# Computational notebook: a minibinder for an alpha/beta hydrolase fold-3 protein

The target was an alpha/beta hydrolase fold-3 domain-containing protein from Clostridia.

Target sequence: METMNLPLGARLWIADAPKDPKGMILICPGGGYQWLSPREAQPVARAFTAAGWAAAVVYYTIREKPGQPPLGTLPVRQLGEALQTMQQRFPALSALVCGFSAGGHLAASLGVHWRELGLPRPDGMILGYPVITAGKYAHRGSIQNLAGSDDPGWYSLETQVTADTPPAFFWHTVTDPEVPVQNSLLLAGALSAAGVRYEMHLYPRGVHGLSLATPEVDEPEKHRVADPHIAGWFGQCLEWLDILKTTKE

Starting minibinder, the first baseline: MKFRARKNGVEIIFDSERGLIVVEFGPDLDADDDFDDDFDDDDDDDDDLDDDLFDVLSEIVDLFRR

Modelled complex:
């Protein structure tokens, strides 16, 4: 593995690549834009490398204390910088962004805002129980860490989808008590309206933050315990990636 | 066992053995269907497609919460 400090202040953790990688995945851990969950970071990168993908984790800037300035566009610019760095390292590979919870919001932010911000376009998005909206179903802490007291509309990603938004695979539990499932439902509606391909998997039961949903990422204190049914999302994601690769955008 | 419902490029698949709802979208999903699009429920206003899908999905989600 290798670690790089990027000019905008993020740190990039690059897993040892498999031989002849199928493509590459940039991983954005969740944590409400105030923490970076280890459970959504290196274990996920390792799962992708074991499946033949190059992978890296983006340790983006967070707002640890309420007195700090809102983050604004800094995290999404940091992700764009990380994507550019990885594309230079692997110029022949497709590059996707992956994120969980608030990290899902970050990954999807690049997907909907890349052109406006002059950042590279990811080839696809992989989102686990993502924060999406700044409206009725918002995860307020995440949106406040980005916008502060400013108008949050730009961070309501379902309102920002265009025909140039990359394809998406995403999943959510219906009973998620922290990020309402309507975040994913709103994204699905917006992608459909814009003609953008996607696949969404909804699991009727489960808590927030299951990550891979394997024993490696258990957190029993928060009722985050391995669930072989939900853990199947990763295999479904790999199948979707194979389909995306063969249809070549 | 799986059951499929399909409208306007969206497929909703119920997998009763997995306890899972899969929703897919692709413009090509409607490309091979003859006459499905001509009389798909007499909808008068296509501008509300987003709202219709969100409402449908919300109703499905509400059933799982009860």
């Amino acid at each position: 593995m290798e670690t790089m400090n990027l000019p905008l202040g993020a740190r990039l953790w690059i897993a040892d690549a498999p031989k002849d990688p199928k493509g590459m995945i940039l991983i954005c851990p969740g944590g409400g834009y105030q923490w970076l969950s280890p459970r959504e970071a290196q274990p996920v990168a390792r799962a992708f490398t074991a499946a033949g993908w190059a992978a890296a984790v983006v340790y983006y800037t967070i707002r640890e204390k309420p007195g700090q300035p809102p983050l604004g566009t800094l995290p999404v610019r940091q992700l764009g910088e990380a994507l550019q760095t990885m594309q230079q390292r692997f110029p022949a590979l497709s590059a996707l962004v992956c994120g969980f919870s608030a990290g899902g919001h970050l990954a999807a932010s690049l997907g909907v805002h890349w052109r406006e911000l002059g950042l590279p376009r990811p080839d696809g998005m992989i989102l686990g129980y993502p924060v999406i909206t700044a409206g009725k179903y918002a995860h307020r802490g995440s949106i406040q860490n980005l916008a502060g007291s400013d108008d949050p509309g730009w961070y309501s990603l379902e309102t920002q989808v265009t025909a140039d938004t990359p394809p998406a695979f995403f999943w959510h539990t219906v009973t998620d008590p922290e990020v309402p499932v309507q975040n994913s439902l709103l994204l699905a509606g917006a992608l459909s309206a814009a003609g953008v391909r996607y696949e969404m998997h909804l699991y009727p039961r489960g808590v927030h933050g299951l990550s891979l949903a394997t024993p490696e990422v258990d957190e029993p204190e928060k009722h985050r315990v391995a669930d072989p049914h939900i853990a199947g999302w990763f295999g479904q994601c790999l199948e979707w990636l194979d389909i995306l690769k063969t249809t070549k955008e | 066992m799986k059951f499929r419902a399909r409208k306007n490029g969206v497929e909703i698949i119920f997998d009763s053995e997995r306890g899972l709802i899969v929703v897919e979208f692709g413009p090509d999903l409607d490309a091979d269907d003859d006459f499905d699009d001509d009389f798909d429920d007499d909808d008068d206003d296509d501008d509300d497609l987003d709202d219709d899908l969100f409402d449908v999905l919300s109703e499905i989600v509400d059933l799982f919460r009860r």

All structures and binding outcomes below were computed from models, and none has been tested by experiment.

## 1. R18E

R18 sat in the loop just before the binder's third strand. Its backbone made an H-bond to the target's H229, while its side chain had no listed partner. The mutation swapped a positive side chain for a negative one.

Against the baseline, R18E likely tied on binding, so R18 stayed.

E18 kept the backbone H-bond to H229. The only listed loss was elsewhere, where the binder's V61 no longer touched the target's V181. The likely reason for the tie is that the contact here came from the backbone, which the swap left in place.

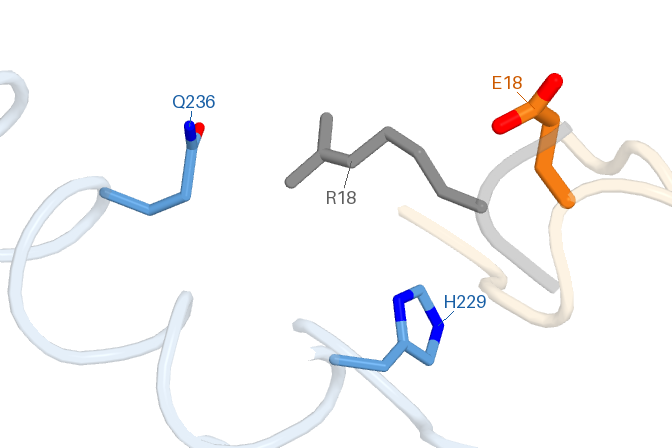
Close-up of R18E, with the old side chain in gray, the new one in orange, and the target's H229 and Q236 in blue. Here and below, any dashes link polar atoms that lie close in one sampled model; the text counts only contacts that most of the models share.

## 2. V22N and V61M

This mutant carried two mutations. V22, in strand 3, rested against the target's H201. V61, in helix 2, sat among the target's V174, V181 and L185, a greasy patch. V22N put a polar amide on the strand, and V61M put a longer, more flexible side chain on the helix.

The double mutant's affinity probably sank far below the baseline's, and neither mutation was kept.

The model did not place this mutant reliably, so no new contacts can be read for N22 or M61. Trading a hydrophobic side chain for a polar one at position 22 may have hurt, but the two mutations were never separated.

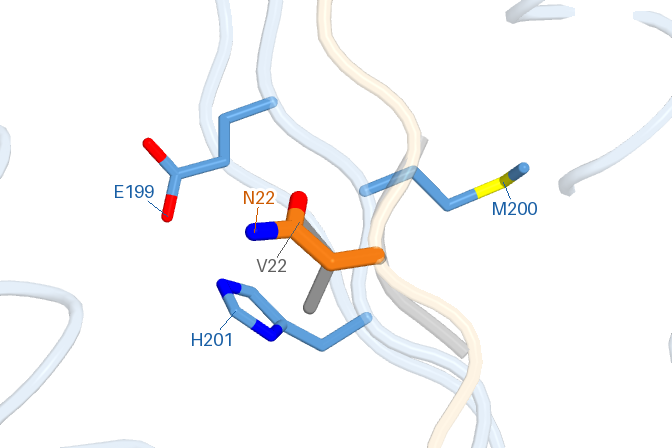
Close-up of V22N beside the target's E199, M200 and H201.

## 3. L57M

L57, in helix 2, pressed against the target's L185. The mutation kept a hydrophobic side chain but made it unbranched and more flexible.

Basically, L57M was predicted to push binding downward, and L57 stayed in the baseline.

M57 still touched L185, so the listed contacts do not explain the drop. Methionine's floppier side chain may simply have suited this spot less well than leucine's.

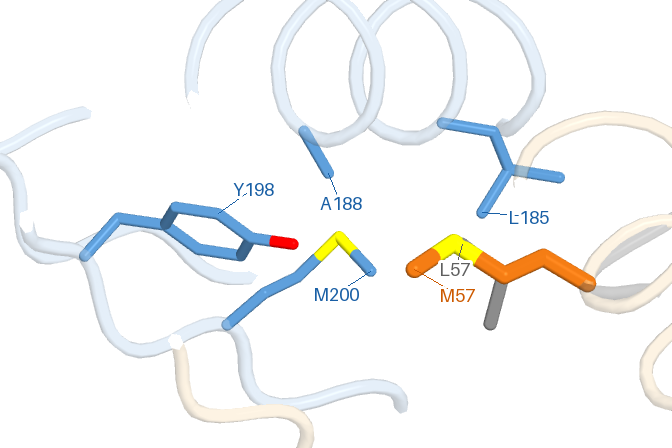
Close-up of L57M, with the target's L185, A188, Y198 and M200.

## 4. L57G

The same helix position was tried with glycine, which has no side chain beyond a hydrogen. In the baseline, L57 still lay against the target's L185.

Against the baseline, L57G likely lost heavily on binding, and it was dropped.

The mutant's pose was too uncertain to assign any contact to G57. The likely reason is the missing side chain: glycine had nothing hydrophobic to offer L185, and it also tends to loosen a helix.

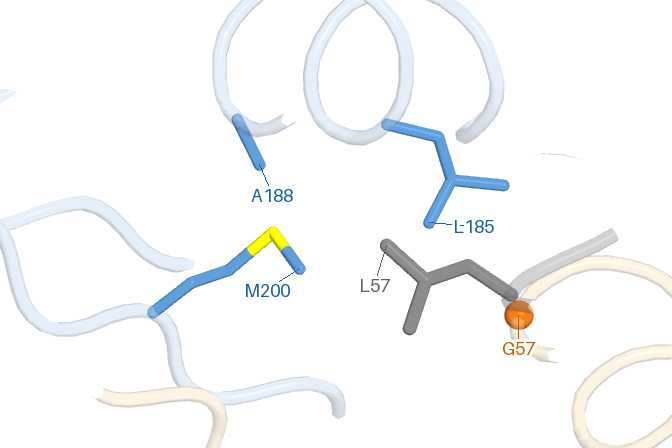
Close-up of L57G, with the target's L185, A188 and M200.

## 5. L20V and V23F

Both mutations fell in strand 3. L20 touched the target's H201 and Y203. V23 nestled against Y198 and M200, and its backbone paired with the backbone of M200. L20V shortened one side chain, while V23F replaced a compact one with a large aromatic ring.

The double mutant's affinity was predicted to fall far below the baseline's, so both mutations were discarded.

The model gave no dependable placement, leaving the contacts of V20 and F23 unknown. A ring at position 23 may have been too bulky, but this pair alone cannot show which mutation did the damage.

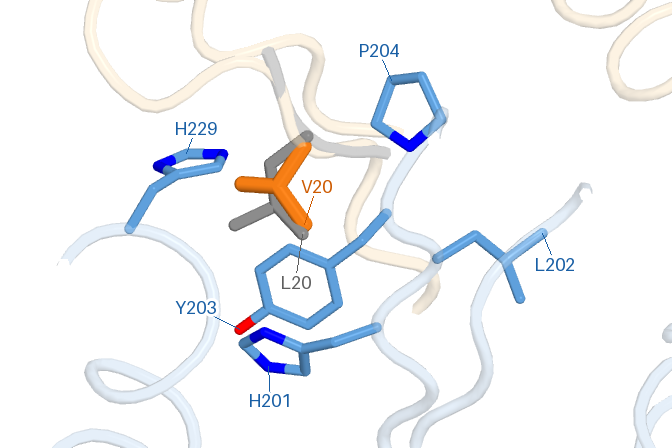
Close-up of L20V, with the target's H201, L202, Y203, P204 and H229.

## 6. F25L and D28Q

F25, near the end of strand 3, touched the target's S192, G195, V196 and Y198, and its backbone paired with that of Y198. D28, in the following loop, formed a salt bridge with the target's R197. F25L removed an aromatic ring, and D28Q removed a negative charge.

Basically, the pair was predicted to push binding downward, and the baseline was unchanged.

L25 kept the backbone pairing and still touched G195 and Y198, but lost S192 and V196. Q28 had no lasting contact with the target. A smaller side chain and a lost salt bridge are both plausible causes, and this mutant does not separate them.

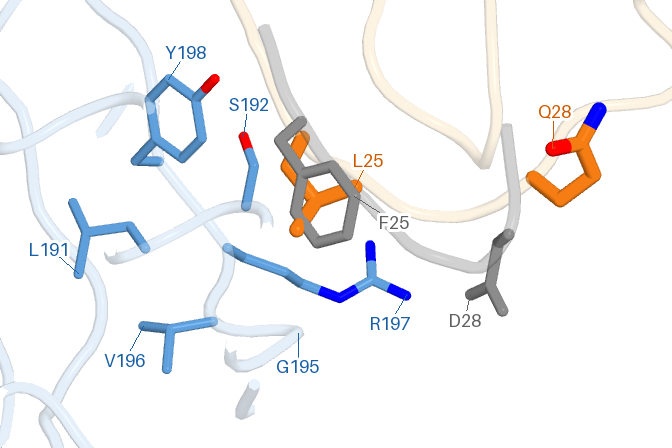
Close-up of F25L and D28Q, with the target's L191, S192, G195, V196, R197 and Y198.

## 7. G26N and D52N

G26, in the loop after strand 3, only grazed the target's R197. D52 lay in the acidic loop before helix 2 and had no steady target contact. G26N added a polar side chain, and D52N removed a negative charge.

Against the baseline, the G26N and D52N pair likely won on binding. Both mutations were carried forward in a new baseline.

Neither asparagine gained a steady contact in this model. Nearby, the binder's P27 now touched the target's G195, while V61 lost its contact with V181. These small shifts do not clearly explain the gain, and neither mutation can claim it alone.

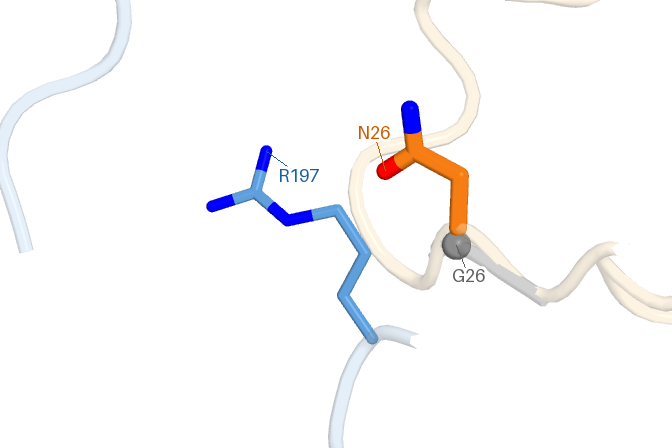
Close-up of G26N beside the target's R197.

## 8. E24Q and L53R

E24, in strand 3, lay against the target's E199, placing two negative charges close together. L53, in helix 2, rested on the target's G189. E24Q removed the binder's charge at the first site, and L53R brought a long, positive side chain to the second.

The double mutant's affinity probably sank far below the baseline's, so E24 and L53 both stayed.

Q24 still touched E199. R53 lost G189 and only brushed S192 and A193, while the neighboring F54 lost its contact with Q182. The changes clustered around R53, so its size and charge are the likelier problem, although the two mutations were not tested apart.

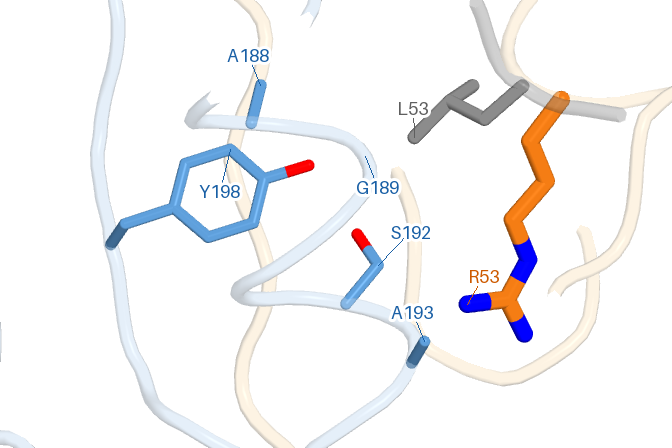
Close-up of L53R, with the target's A188, G189, S192, A193 and Y198.

## 9. L20F

L20, early in strand 3, touched the target's H201 and Y203. Here it was changed alone, to a larger, aromatic side chain.

Basically, L20F was predicted to push binding upward, and it joined the baseline alongside N26 and N52.

F20 did not keep the contacts with H201 and Y203. It made only light contact with L202, P204 and H229, so the contact list does not account for the gain. The result does suggest that this edge of the site could accept an aromatic ring.

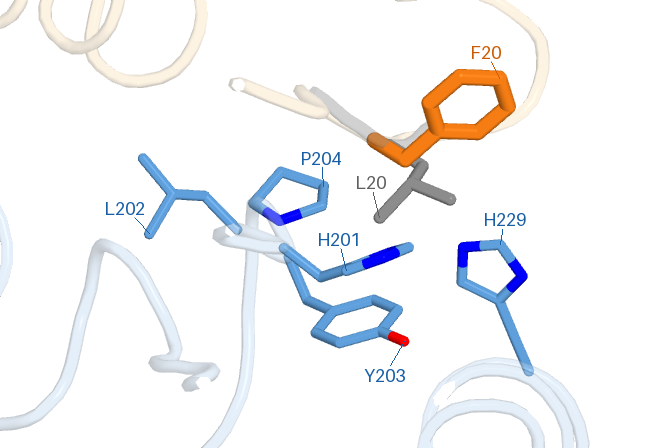
Close-up of L20F, with the target's H201, L202, Y203, P204 and H229.

## 10. G19D

G19, at the start of strand 3, made a backbone H-bond to the target's H229. The mutation added a negatively charged side chain where there had been none.

Against the baseline, G19D likely lost on binding by a wide margin, and G19 was retained.

On paper, D19 gained contacts: it kept the H-bond to H229, formed a salt bridge with the target's R205 and touched P204. The contacts therefore do not explain the loss. Perhaps fitting any side chain at this position cost more than the new salt bridge returned.

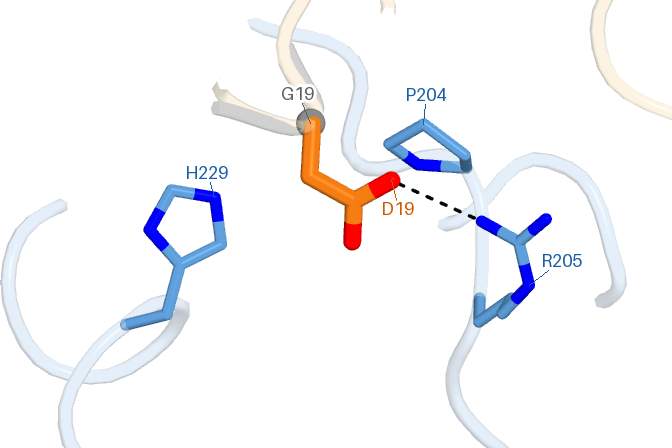
Close-up of G19D, with the target's P204, R205 and H229.

## 11. V61L and R65T

Both positions lay toward the end of helix 2. In the current baseline, V61 touched the target's V174 and L185. The side chain of R65 made an H-bond to the backbone of V174 and also lay against that residue. V61L added bulk, while R65T gave a shorter, uncharged side chain.

The double mutant's affinity was predicted to sink below the baseline's, and neither mutation was kept.

L61 held V174 and L185 and added L202. T65 touched V174 and P204 but no longer made the H-bond. That lost H-bond may have outweighed the added hydrophobic contact, though the pair leaves the blame unsettled.

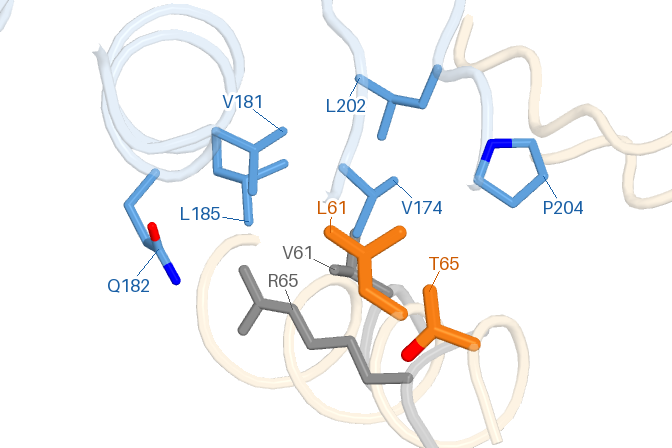
Close-up of V61L and R65T, with the target's V174, V181, Q182, L185, L202 and P204.

## 12. V23Y

V23 sat mid-strand against the target's Y198 and M200, with its backbone paired to M200. This time it was changed alone, to a large aromatic side chain carrying a hydroxyl.

Basically, V23Y was predicted to push binding sharply downward, and V23 remained.

The model could not settle on a placement, so Y23 has no contacts to report. The likely reason is size: a bulky ring probably did not fit where the compact valine had been.

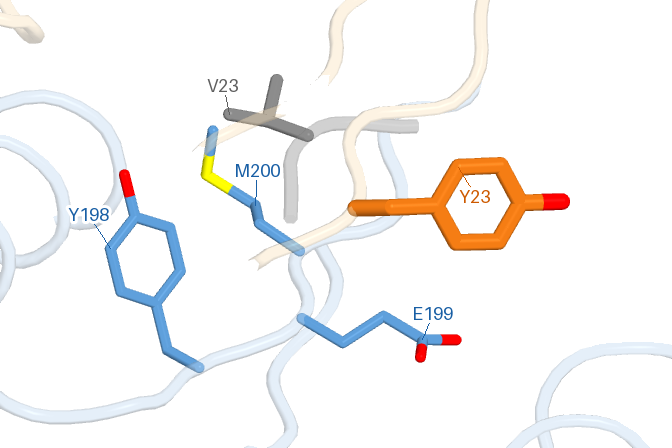
Close-up of V23Y, with the mutant laid onto the earlier design's pose beside the target's Y198, E199 and M200.

## 13. I21L and F25Y

I21 and F25 both belonged to strand 3. I21 touched the target's L202 and paired with it backbone to backbone. F25 touched S192, G195, V196 and Y198, and paired with the backbone of Y198. I21L was a near-equal hydrophobic swap, and F25Y kept the ring while adding a hydroxyl.

Against the baseline, the I21L and F25Y pair likely won on binding. Both were carried forward.

L21 and Y25 kept every listed contact of the residues they replaced, including both backbone pairings. The contacts thus show why the swaps were tolerated, but not why they helped or which mattered more.

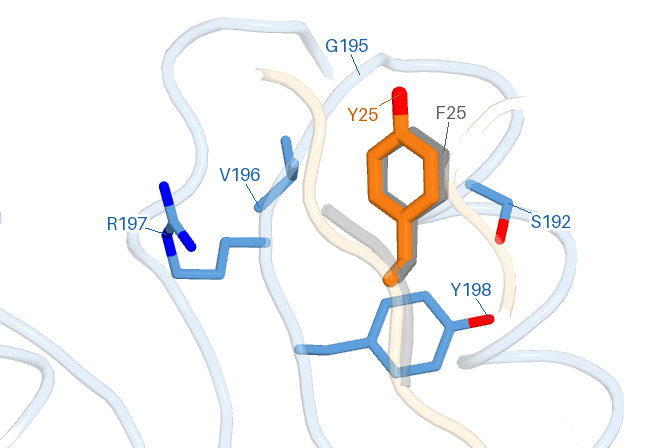
Close-up of F25Y, with the target's S192, G195, V196, R197 and Y198.

## 14. V23A and P27D

V23 still touched the target's Y198 and M200 and paired with the backbone of M200. P27, in the loop after the strand, lay against R197. V23A trimmed a hydrophobic side chain, and P27D replaced a rigid, nonpolar residue with a negative one.

The double mutant's affinity probably sank far below the baseline's, and both mutations were rejected.

A23 kept the backbone pairing but lost its side-chain contacts. D27 merely skimmed R197 and formed no salt bridge, while the binder's L57 gained a contact with M200. Alanine was probably too small to fill valine's place, but P27D may have contributed.

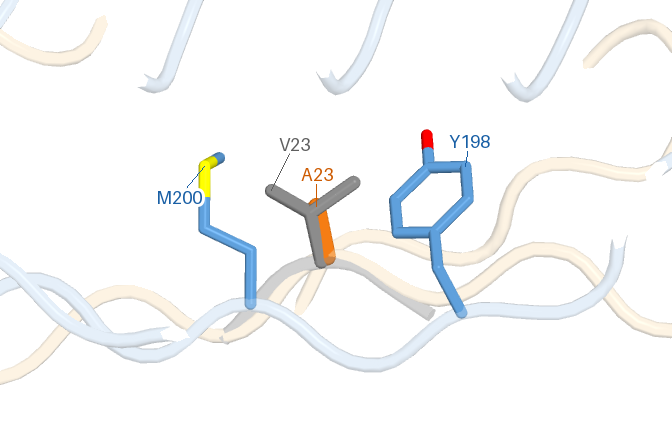
Close-up of V23A beside the target's Y198 and M200.

## 15. L49D and D55R

L49 lay in the loop before helix 2, and D55 lay within that helix. Neither had a steady target contact. L49D turned a hydrophobic side chain into a charged one, and D55R reversed a charge.

Basically, the pair was predicted to push binding nowhere, and the baseline stood.

D49 and R55 also had no steady target contact. The one listed change was that the binder's F54 lost its touch on the target's Y137. The likely reason for the tie is that both positions sat away from the interface.

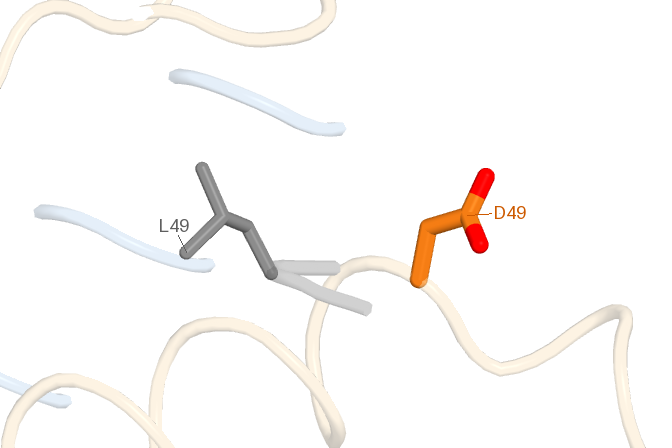
Close-up of L49D, with the old binder laid onto the new pose and no target residue close enough to be drawn.

## 16. R18A and E24I

R18 still made its backbone H-bond to the target's H229, and E24 still lay against E199 with like charges close together. R18A cut the first side chain short, and E24I exchanged a charged side chain for a hydrophobic one.

Against the baseline, the R18A and E24I pair likely tied on binding, so neither was adopted.

A18 kept the H-bond to H229, and I24 kept its contact with E199. As with R18E, the backbone contact survived the loss of arginine. Removing the like charge at position 24 brought no visible benefit within this pair.

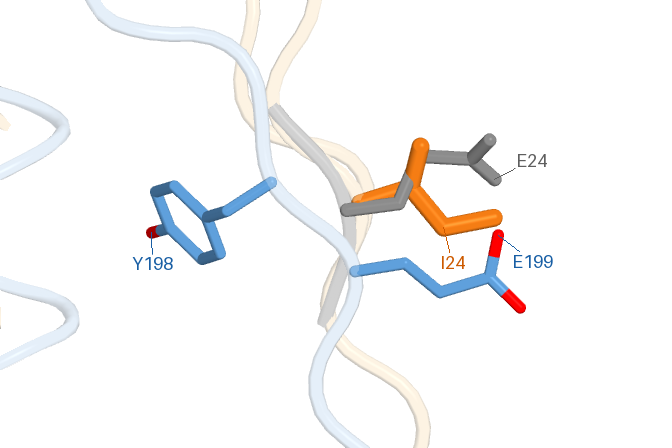
Close-up of E24I beside the target's Y198 and E199.

## The best design

The best design overall was the baseline set by mutant 13. It carried L20F, I21L, F25Y, G26N and D52N, and was predicted to bind far better than the starting minibinder. In its final model, N26 made an H-bond to the target's R197, a contact not seen when G26N was first introduced.

Final sequence: MKFRARKNGVEIIFDSERGFLVVEYNPDLDADDDFDDDFDDDDDDDDDLDDNLFDVLSEIVDLFRR

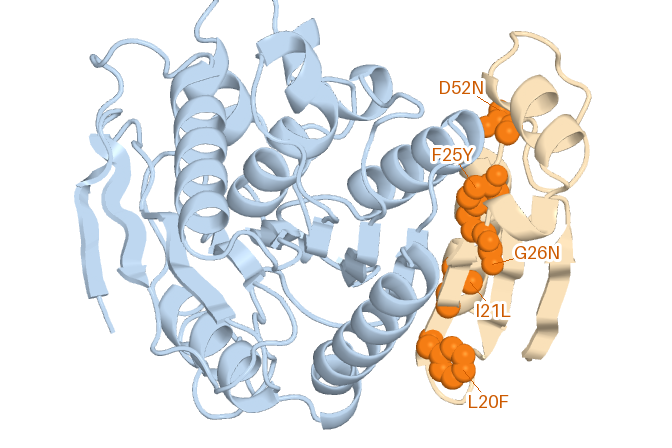
The whole final complex, with the target in pale blue, the binder in pale orange, and the side chains that differ from the start shown as orange spheres.

## What this target wants from a binder

The predictions favor a strand that pairs with the target's H201–Y198 stretch, backed by a helix with a hydrophobic face.

On the strand, position 23 appeared the most exacting. It favored valine: tyrosine alone was predicted to be far worse, and phenylalanine and alanine each appeared in failing pairs. Position 25 favored an aromatic ring, with tyrosine present in an improved pair and leucine in a weaker one. Position 20 favored phenylalanine over leucine, though the contacts do not say why. Leucine was at least acceptable at position 21. Position 19 was best left as glycine, even though aspartate found a salt bridge there.

On the helix, position 57 favored leucine over methionine, and strongly over glycine. Positions 53 and 61 seemed to suit the original leucine and valine, but their alternatives were tried only in pairs. Keeping R65 also looked prudent, with the same doubt.

In the loop facing R197, D28 offered a fitting opposite charge, and N26 came with a predicted gain shared with D52N. Positions 18 and 24 looked permissive, as did 49 and 55, which lay away from the target.

The main things to avoid were large rings at 23, a missing side chain at 57, a side chain such as aspartate's at 19 and, more tentatively, a charged residue at 53. A new contact alone was no guarantee of a better predicted binder.